Client: The target is a DUF4258 domain-containing protein from a Chloroflexota bacterium: MRFRKLSRDRVVQVTTAPEEIISAKGERYFAQSRFREKGKEYLLRALVEKTKDKLIVVTVYPTSKVRKYWRGGPK

The starting nanobody is: QVQLVESGGGLVQAGGSLRLSCAASGRTSSILSMGWFRQAQGKEREFVATINTILGTTYYTNSVKGRFTISRDDATNTVYLQMNSLKPEDTAIYYCAAIAGSTRPWDTRPENFDYWGQGTQVTVSS

Folding the sequences together gives this model.
């Protein structure tokens, strides 16, 4: 799994301790966390699928479009 | 859209145990967290425990740690609250609650929960 020099530690952290989880279609979910690299903010998004016995990571990608996908802030 | 039904409340002596259940129905695939709140007479509703339905992580208010355990059955969309070593101060109406759509797994404030059950009374006698 190599995608524009993604850190293995960042991928592990977003899939185990994400800042935010968002429902997607079906049994799929985005687990996502913000991070900074060289002074710029990015959003790491992991699309995961929950089955009866495990969580499958479908894809992981970073994006600079943080405001487009980040749902954060107080409810 | 989502209905929550609590059961398992009742009267119990101090030191005793009860297990609460909360069955979720409707559009349950959108549920990201489920949990329990309680409200004693004359007091505000307070957080007790929550479980993230995706990661399985749990959080407890300090006064119940080591005595209460939250768990979930994914197949039935049911969460449980096992309450051991009950004290008179645990007397309250217990409400099941759920977050849908999006969640921060650590946020346990009641205003962030979208769905609520009708509540079940737990009375702990001294």
């Amino acid at each position: 799994m190599r995608f524009r020099k993604l850190s293995r530690d960042r991928v592990v952290q977003v899939t185990t301790a994400p800042e935010e989880i968002i429902s997607a279609k079906g049994e799929r979910y985005f687990a996502q966390s913000r991070f900074r690299e060289k002074g710029k903010e990015y959003l790491l998004r992991a699309l995961v699928e929950k089955t009866k016995d495990k969580l499958i990571v479908v894809t992981v990608y970073p994006t600079s479009k943080v405001r487009k996908y980040w749902r954060g802030g107080p409810k | 859209q989502v209905q929550l039904v609590e059961s398992g409340g009742g009267l119990v002596q101090a030191g005793g145990s009860l297990r609460l259940s909360c069955a979720a129905s409707g559009r349950t695939s959108s549920i990201l967290s489920m949990g329990w709140f309680r409200q004693a007479q004359g007091k505000e509703r307070e957080f007790v425990a929550t479980i993230n339905t995706i990661l399985g992580t749990t959080y407890y208010t300090n006064s119940v740690k080591g005595r209460f355990t939250i768990s979930r059955d994914d197949a039935t969309n049911t969460v449980y609250l096992q309450m051991n070593s009950l004290k008179p101060e645990d007397t309250a109406i217990y409400y099941c609650a759920a977050i849908a759509g999006s969640t921060r797994p650590w946020d346990t404030r009641p205003e962030n929960f979208d769905y609520w059950g009708q509540g079940t009374q737990v009375t702990v006698s001294s």

Consultant: All structures and binding effects here are predictions, with no binder made or tested.

Client: What does swapping Arg104 to Gly in CDR3 do, numbering sequentially along the chain?

Consultant: It is predicted to impair binding. Arginine lies against target Gly73 and hydrogen-bonds to its backbone. Glycine has no side chain to do that, and no reliable binding arrangement emerges.

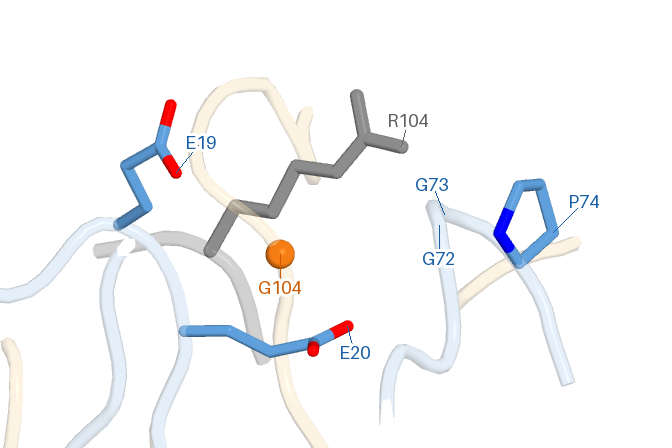
Arg104 to Gly near target Gly73 and Pro74, with the old side chain gray, the new orange and target residues blue. Dashes in these pictures mark polar contacts in a single prediction; only those that persist from model to model count as bonds in the text.

Client: And Arg104 to His?

Consultant: That underperforms in silico too. Its placement is uncertain, but histidine may be too short to replace arginine's bond.

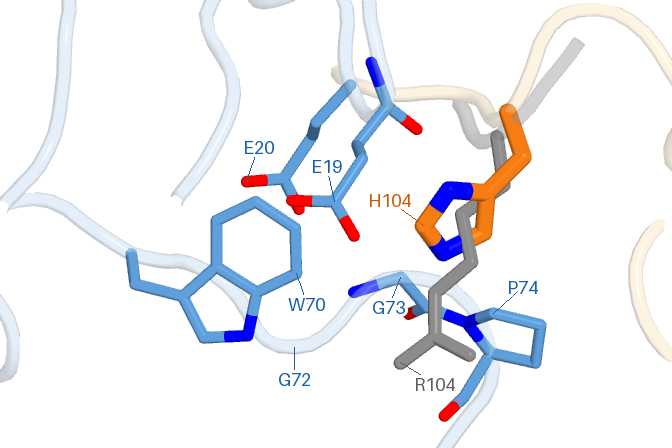
Arg104 to His near target Trp70 and Gly73.

Client: What about Leu32 to Phe in CDR1, with Ser102 to Lys and Arg104 to Lys in CDR3?

Consultant: The modelled interaction gets weaker. Leu32 normally nestles against target Ile21, Ile22 and Tyr29, and Ser102 against Ile22. With three swaps and no dependable structure, none can be singled out.

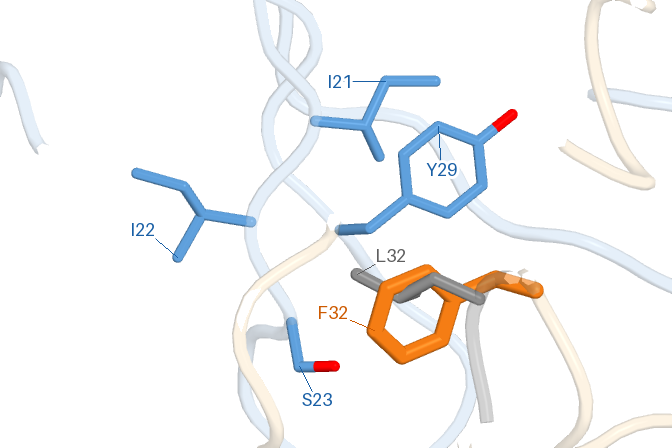
Leu32 to Phe near target Ile21, Ile22 and Tyr29.

Client: Suppose Leu32 to Phe and Arg104 to Lys come with Pro105 to Leu.

Consultant: That is predicted to diminish binding sharply. Pro105 in CDR3 rests on target Ile21 and may stiffen the loop, but the variant's geometry is too uncertain to show what is lost.

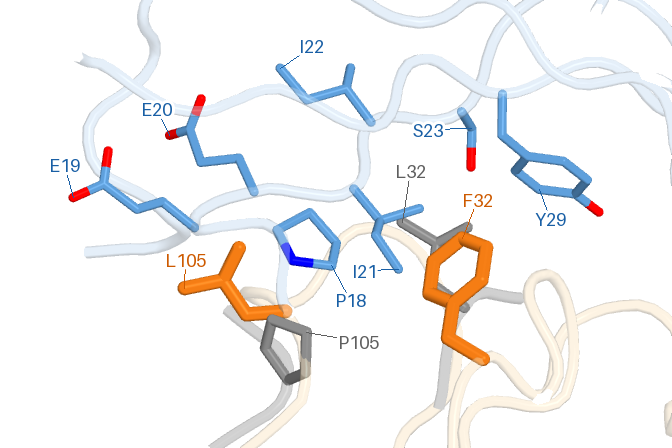
Leu32 to Phe and Pro105 to Leu near target Glu19, Ile21 and Tyr29.

Client: And Leu32 to Lys alone?

Consultant: It is predicted to be harmful. No clear complex forms in the model, plausibly because a charge suits leucine's greasy patch poorly.

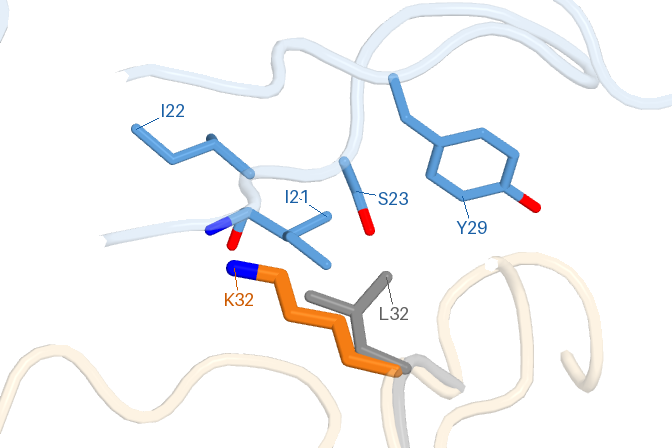
Leu32 to Lys, overlaid on the earlier pose, near target Ile21 and Tyr29.

Client: What does Thr103 to Val do in CDR3?

Consultant: It is predicted to improve binding. The backbone hydrogen bond with target Ile21 survives, and valine adds packing against that residue. A methyl probably suits this nonpolar neighbour better than threonine's hydroxyl. Val103 enters the working design.

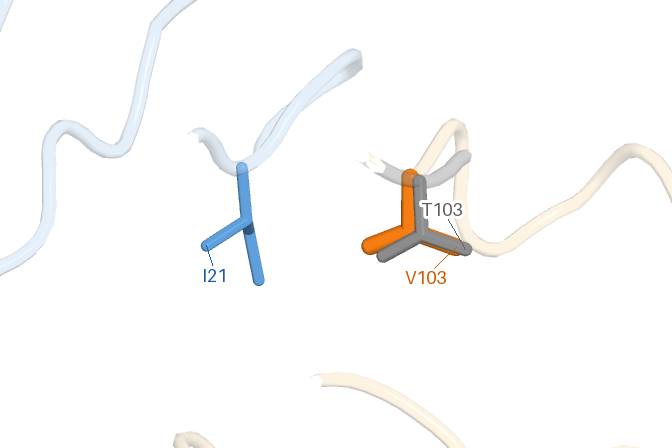
Thr103 to Val beside target Ile21.

Client: How about Ser29 to Leu and Ser30 to His in CDR1, plus Pro105 to Ala?

Consultant: Predicted binding hardly moves. Leu29 reaches target Gly26 and Glu27, His30 hydrogen-bonds to target Ser23, and Ala105 trades target Ile21 for Glu19. The new contacts bring no net gain, so the working design stands.

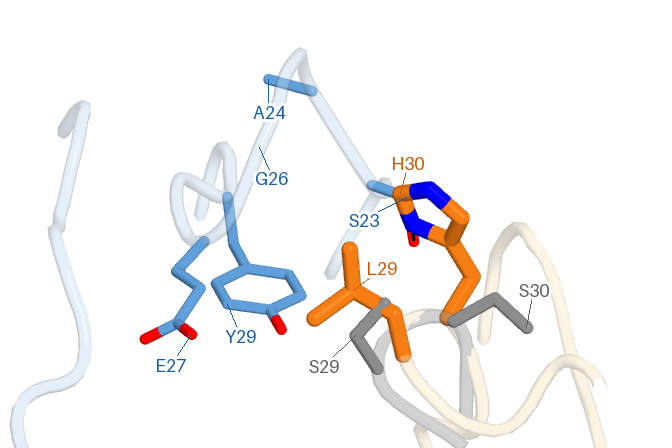
Ser29 to Leu and Ser30 to His near target Ser23, Gly26 and Glu27.

Client: What of a step combining Leu32 to Gln, Leu55 to Tyr in CDR2, and Arg104 to Leu?

Consultant: It badly underperforms in silico. There is no trustworthy structure, but glutamine brings polarity to a hydrophobic patch, and tyrosine may crowd the spot where binder Leu55 meets target Pro18 and Ile21. Losing arginine could contribute too.

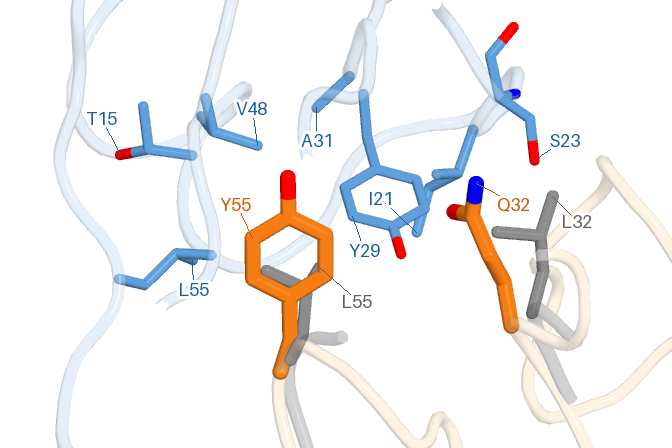
Leu55 to Tyr and Leu32 to Gln, overlaid on the earlier pose, near target Ile21 and Tyr29.

Client: And Val103 to Tyr?

Consultant: The modelled interaction weakens. Contacts with target Ile21 persist, and binder Arg104 gains a salt bridge to target Glu20. However, binder Ile54 and Ser102 lose their packing on target Leu55 and Ile22, suggesting that the ring shifts the fit. Valine stays.

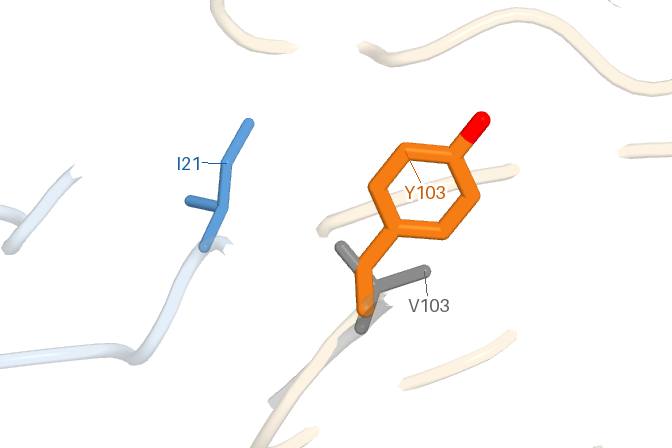
Val103 to Tyr beside target Ile21.

Client: What about Leu32 to Asp, with Thr53 to Arg and Leu55 to Ile in CDR2?

Consultant: Together they are predicted to impair binding severely. The binder finds no convincing position. Aspartate puts charge on hydrophobic ground, and arginine might repel target Lys50, Thr53's hydrogen-bond partner, though neither effect is isolated.

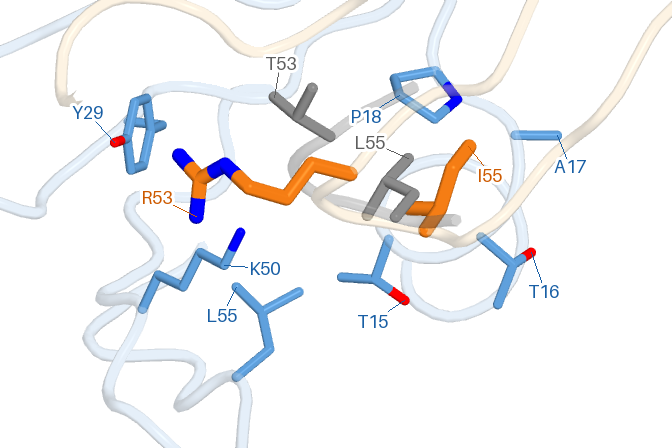
Leu55 to Ile and Thr53 to Arg, overlaid on the earlier pose, near target Pro18 and Lys50.

Client: And Trp106 to Glu in CDR3?

Consultant: It is predicted to be harmless, without helping. Tryptophan only grazes target Pro18 and glutamate makes no lasting contact, so little seems at stake. The swap is not kept.

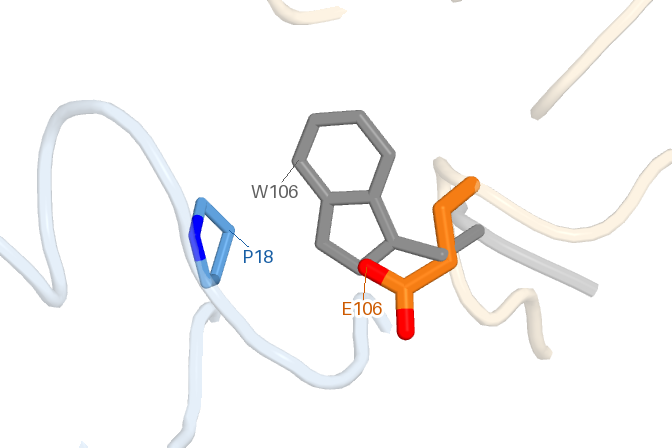
Trp106 to Glu near target Pro18.

Client: What happens with Gly101 to Ala in CDR3?

Consultant: That is predicted to diminish binding. The backbone hydrogen bond with target Ser23 remains, and binder Asn112 gains contact with target Pro74, so the contacts don't explain the loss.

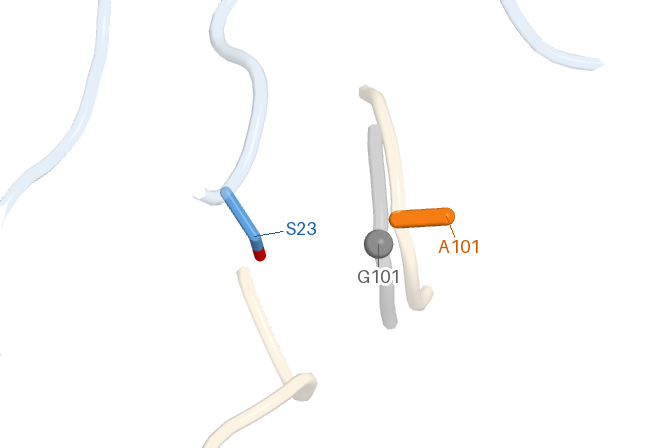
Gly101 to Ala beside target Ser23.

Client: And Ile54 to Trp in CDR2?

Consultant: The modelled interaction gets much weaker. Isoleucine fits against target Tyr29 and Leu55. Tryptophan is probably too bulky for that space, and the complex loses its well-defined arrangement.

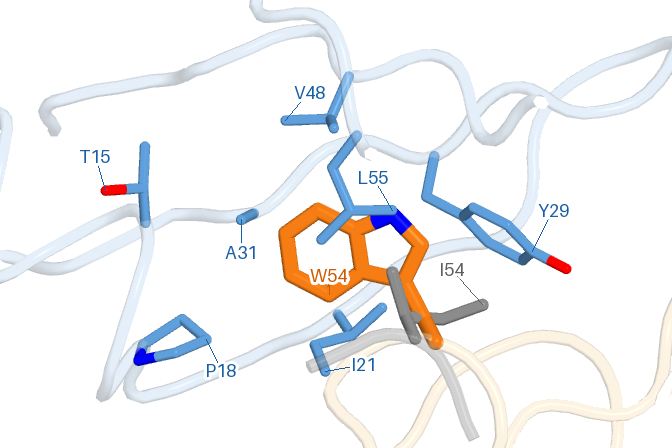
Ile54 to Trp near target Ile21, Tyr29 and Leu55.

Client: How does Ser102 to Trp fare?

Consultant: It is predicted to boost binding. Serine packs only against target Ile22, whereas tryptophan also spans Glu20, Arg71 and Lys75, with a backbone hydrogen bond to that lysine. Binder Ile99 and Ala100 engage Lys75 too. The broad ring plausibly suits the carbon stretches of those charged side chains. Trp102 joins the working design.

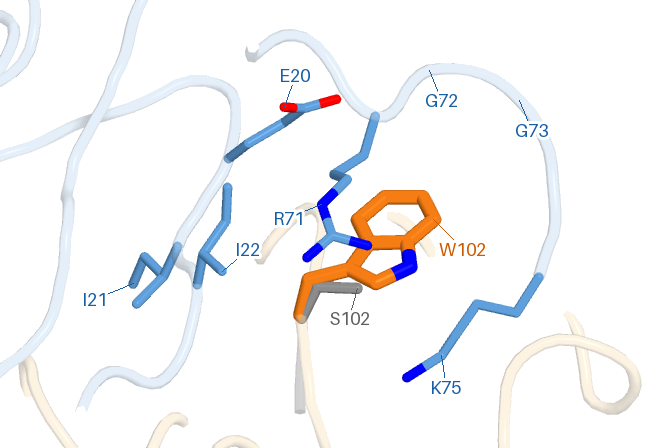
Ser102 to Trp among target Glu20, Ile22, Arg71 and Lys75.

Client: What about Gly101 to Asp?

Consultant: Predicted binding is about level, so glycine stays. The bond with target Ser23 holds, while binder Arg104 gains a hydrogen bond to target Gly73 and binder Arg109 leaves target Pro74. Glycine appears not to be essential, at least alongside Trp102.

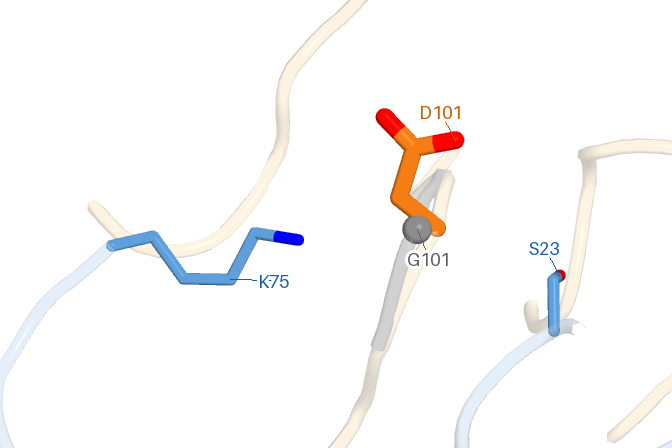
Gly101 to Asp near target Ser23 and Lys75.

Client: And Thr53 to Val?

Consultant: This step is predicted to be harmless, but is not carried forward. Backbone hydrogen bonds from Thr53 to target Lys50 and from binder Ser29 to target Tyr29 disappear, suggesting that neither is crucial.

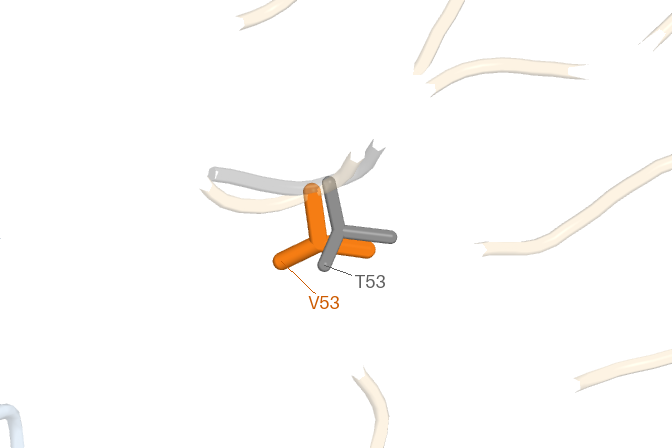
Thr53 to Val, with no target residue close enough to draw.

Client: What about Ser29 to Asp, with Trp106 to Gly and Asp107 to Thr in CDR3?

Consultant: The combination outperforms the working design in silico and replaces it. Asp29 keeps the backbone bond to target Tyr29, Gly106 has no stable contact, and Thr107 brushes target Lys75. Binder Ile54 gains packing on target Ile21, and Arg104 on target Lys75. Meanwhile Trp102 loses its hydrogen bond, and Val103 and Arg109 lose packing. No single swap can take the credit.

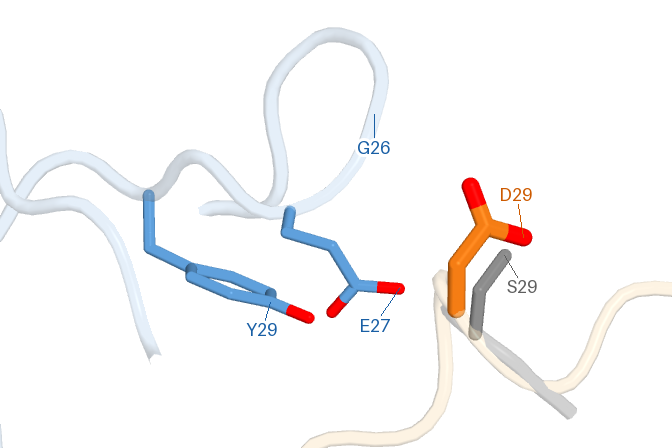
Ser29 to Asp near target Gly26, Glu27 and Tyr29.

Client: And reverting Trp102 to Ser?

Consultant: The modelled interaction is essentially unchanged. Serine touches target Ile22 and Arg71 but gives up Glu20, Gly72, Gly73 and Lys75. Binder Pro105 and Arg109 pick up contacts with that lysine, which may compensate. Trp102 stays, though it seems dispensable in this setting.

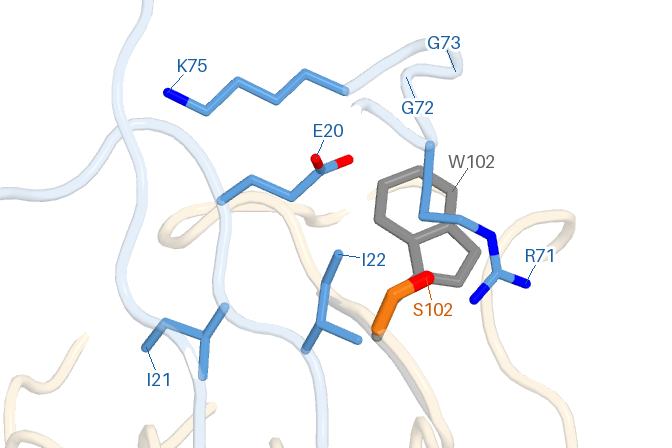
Trp102 to Ser near target Ile22, Arg71 and Lys75.

Client: Which design comes out best overall?

Consultant: The one carrying Ser29 to Asp, Ser102 to Trp, Thr103 to Val, Trp106 to Gly and Asp107 to Thr. It far outperforms the start in silico, with a confidently predicted interface: QVQLVESGGGLVQAGGSLRLSCAASGRTDSILSMGWFRQAQGKEREFVATINTILGTTYYTNSVKGRFTISRDDATNTVYLQMNSLKPEDTAIYYCAAIAGWVRPGTTRPENFDYWGQGTQVTVSS

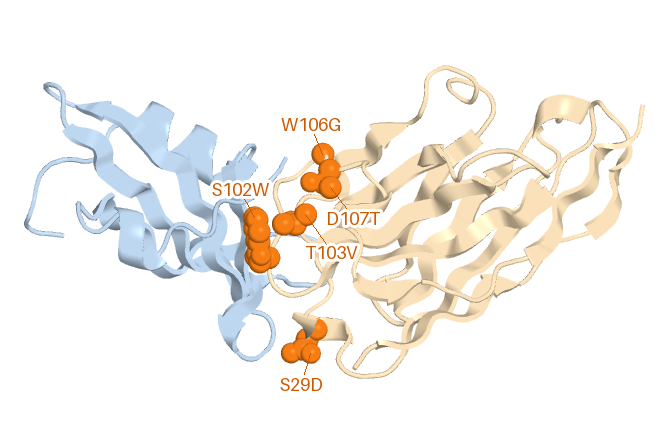
The final complex, with the target pale blue, the binder pale orange and the changed side chains as orange spheres.

Client: So what does this target want from a binder?

Consultant: The predictions favor medium-sized hydrophobic side chains at binder positions 32, 54 and 55, covering target Pro18, Ile21, Ile22, Tyr29 and Leu55. Alongside them, CDR3 positions 101 and 103 pair backbone to backbone with the target strand at Ser23 and Ile21, while Pro105 rests on Ile21.

Valine is preferred at 103 over threonine or tyrosine, and arginine at 104 over glycine or histidine. Tryptophan at 102 is predicted to help in one setting, though serine matches it in another. Positions 29, 30 and 106 look permissive, and 53 accepts valine.

The predictions argue against charge at 32, large rings at 54 or 103, and alanine at 101. They favor preserving the snug hydrophobic centre, since extra contacts alone do not guarantee a stronger modelled interaction.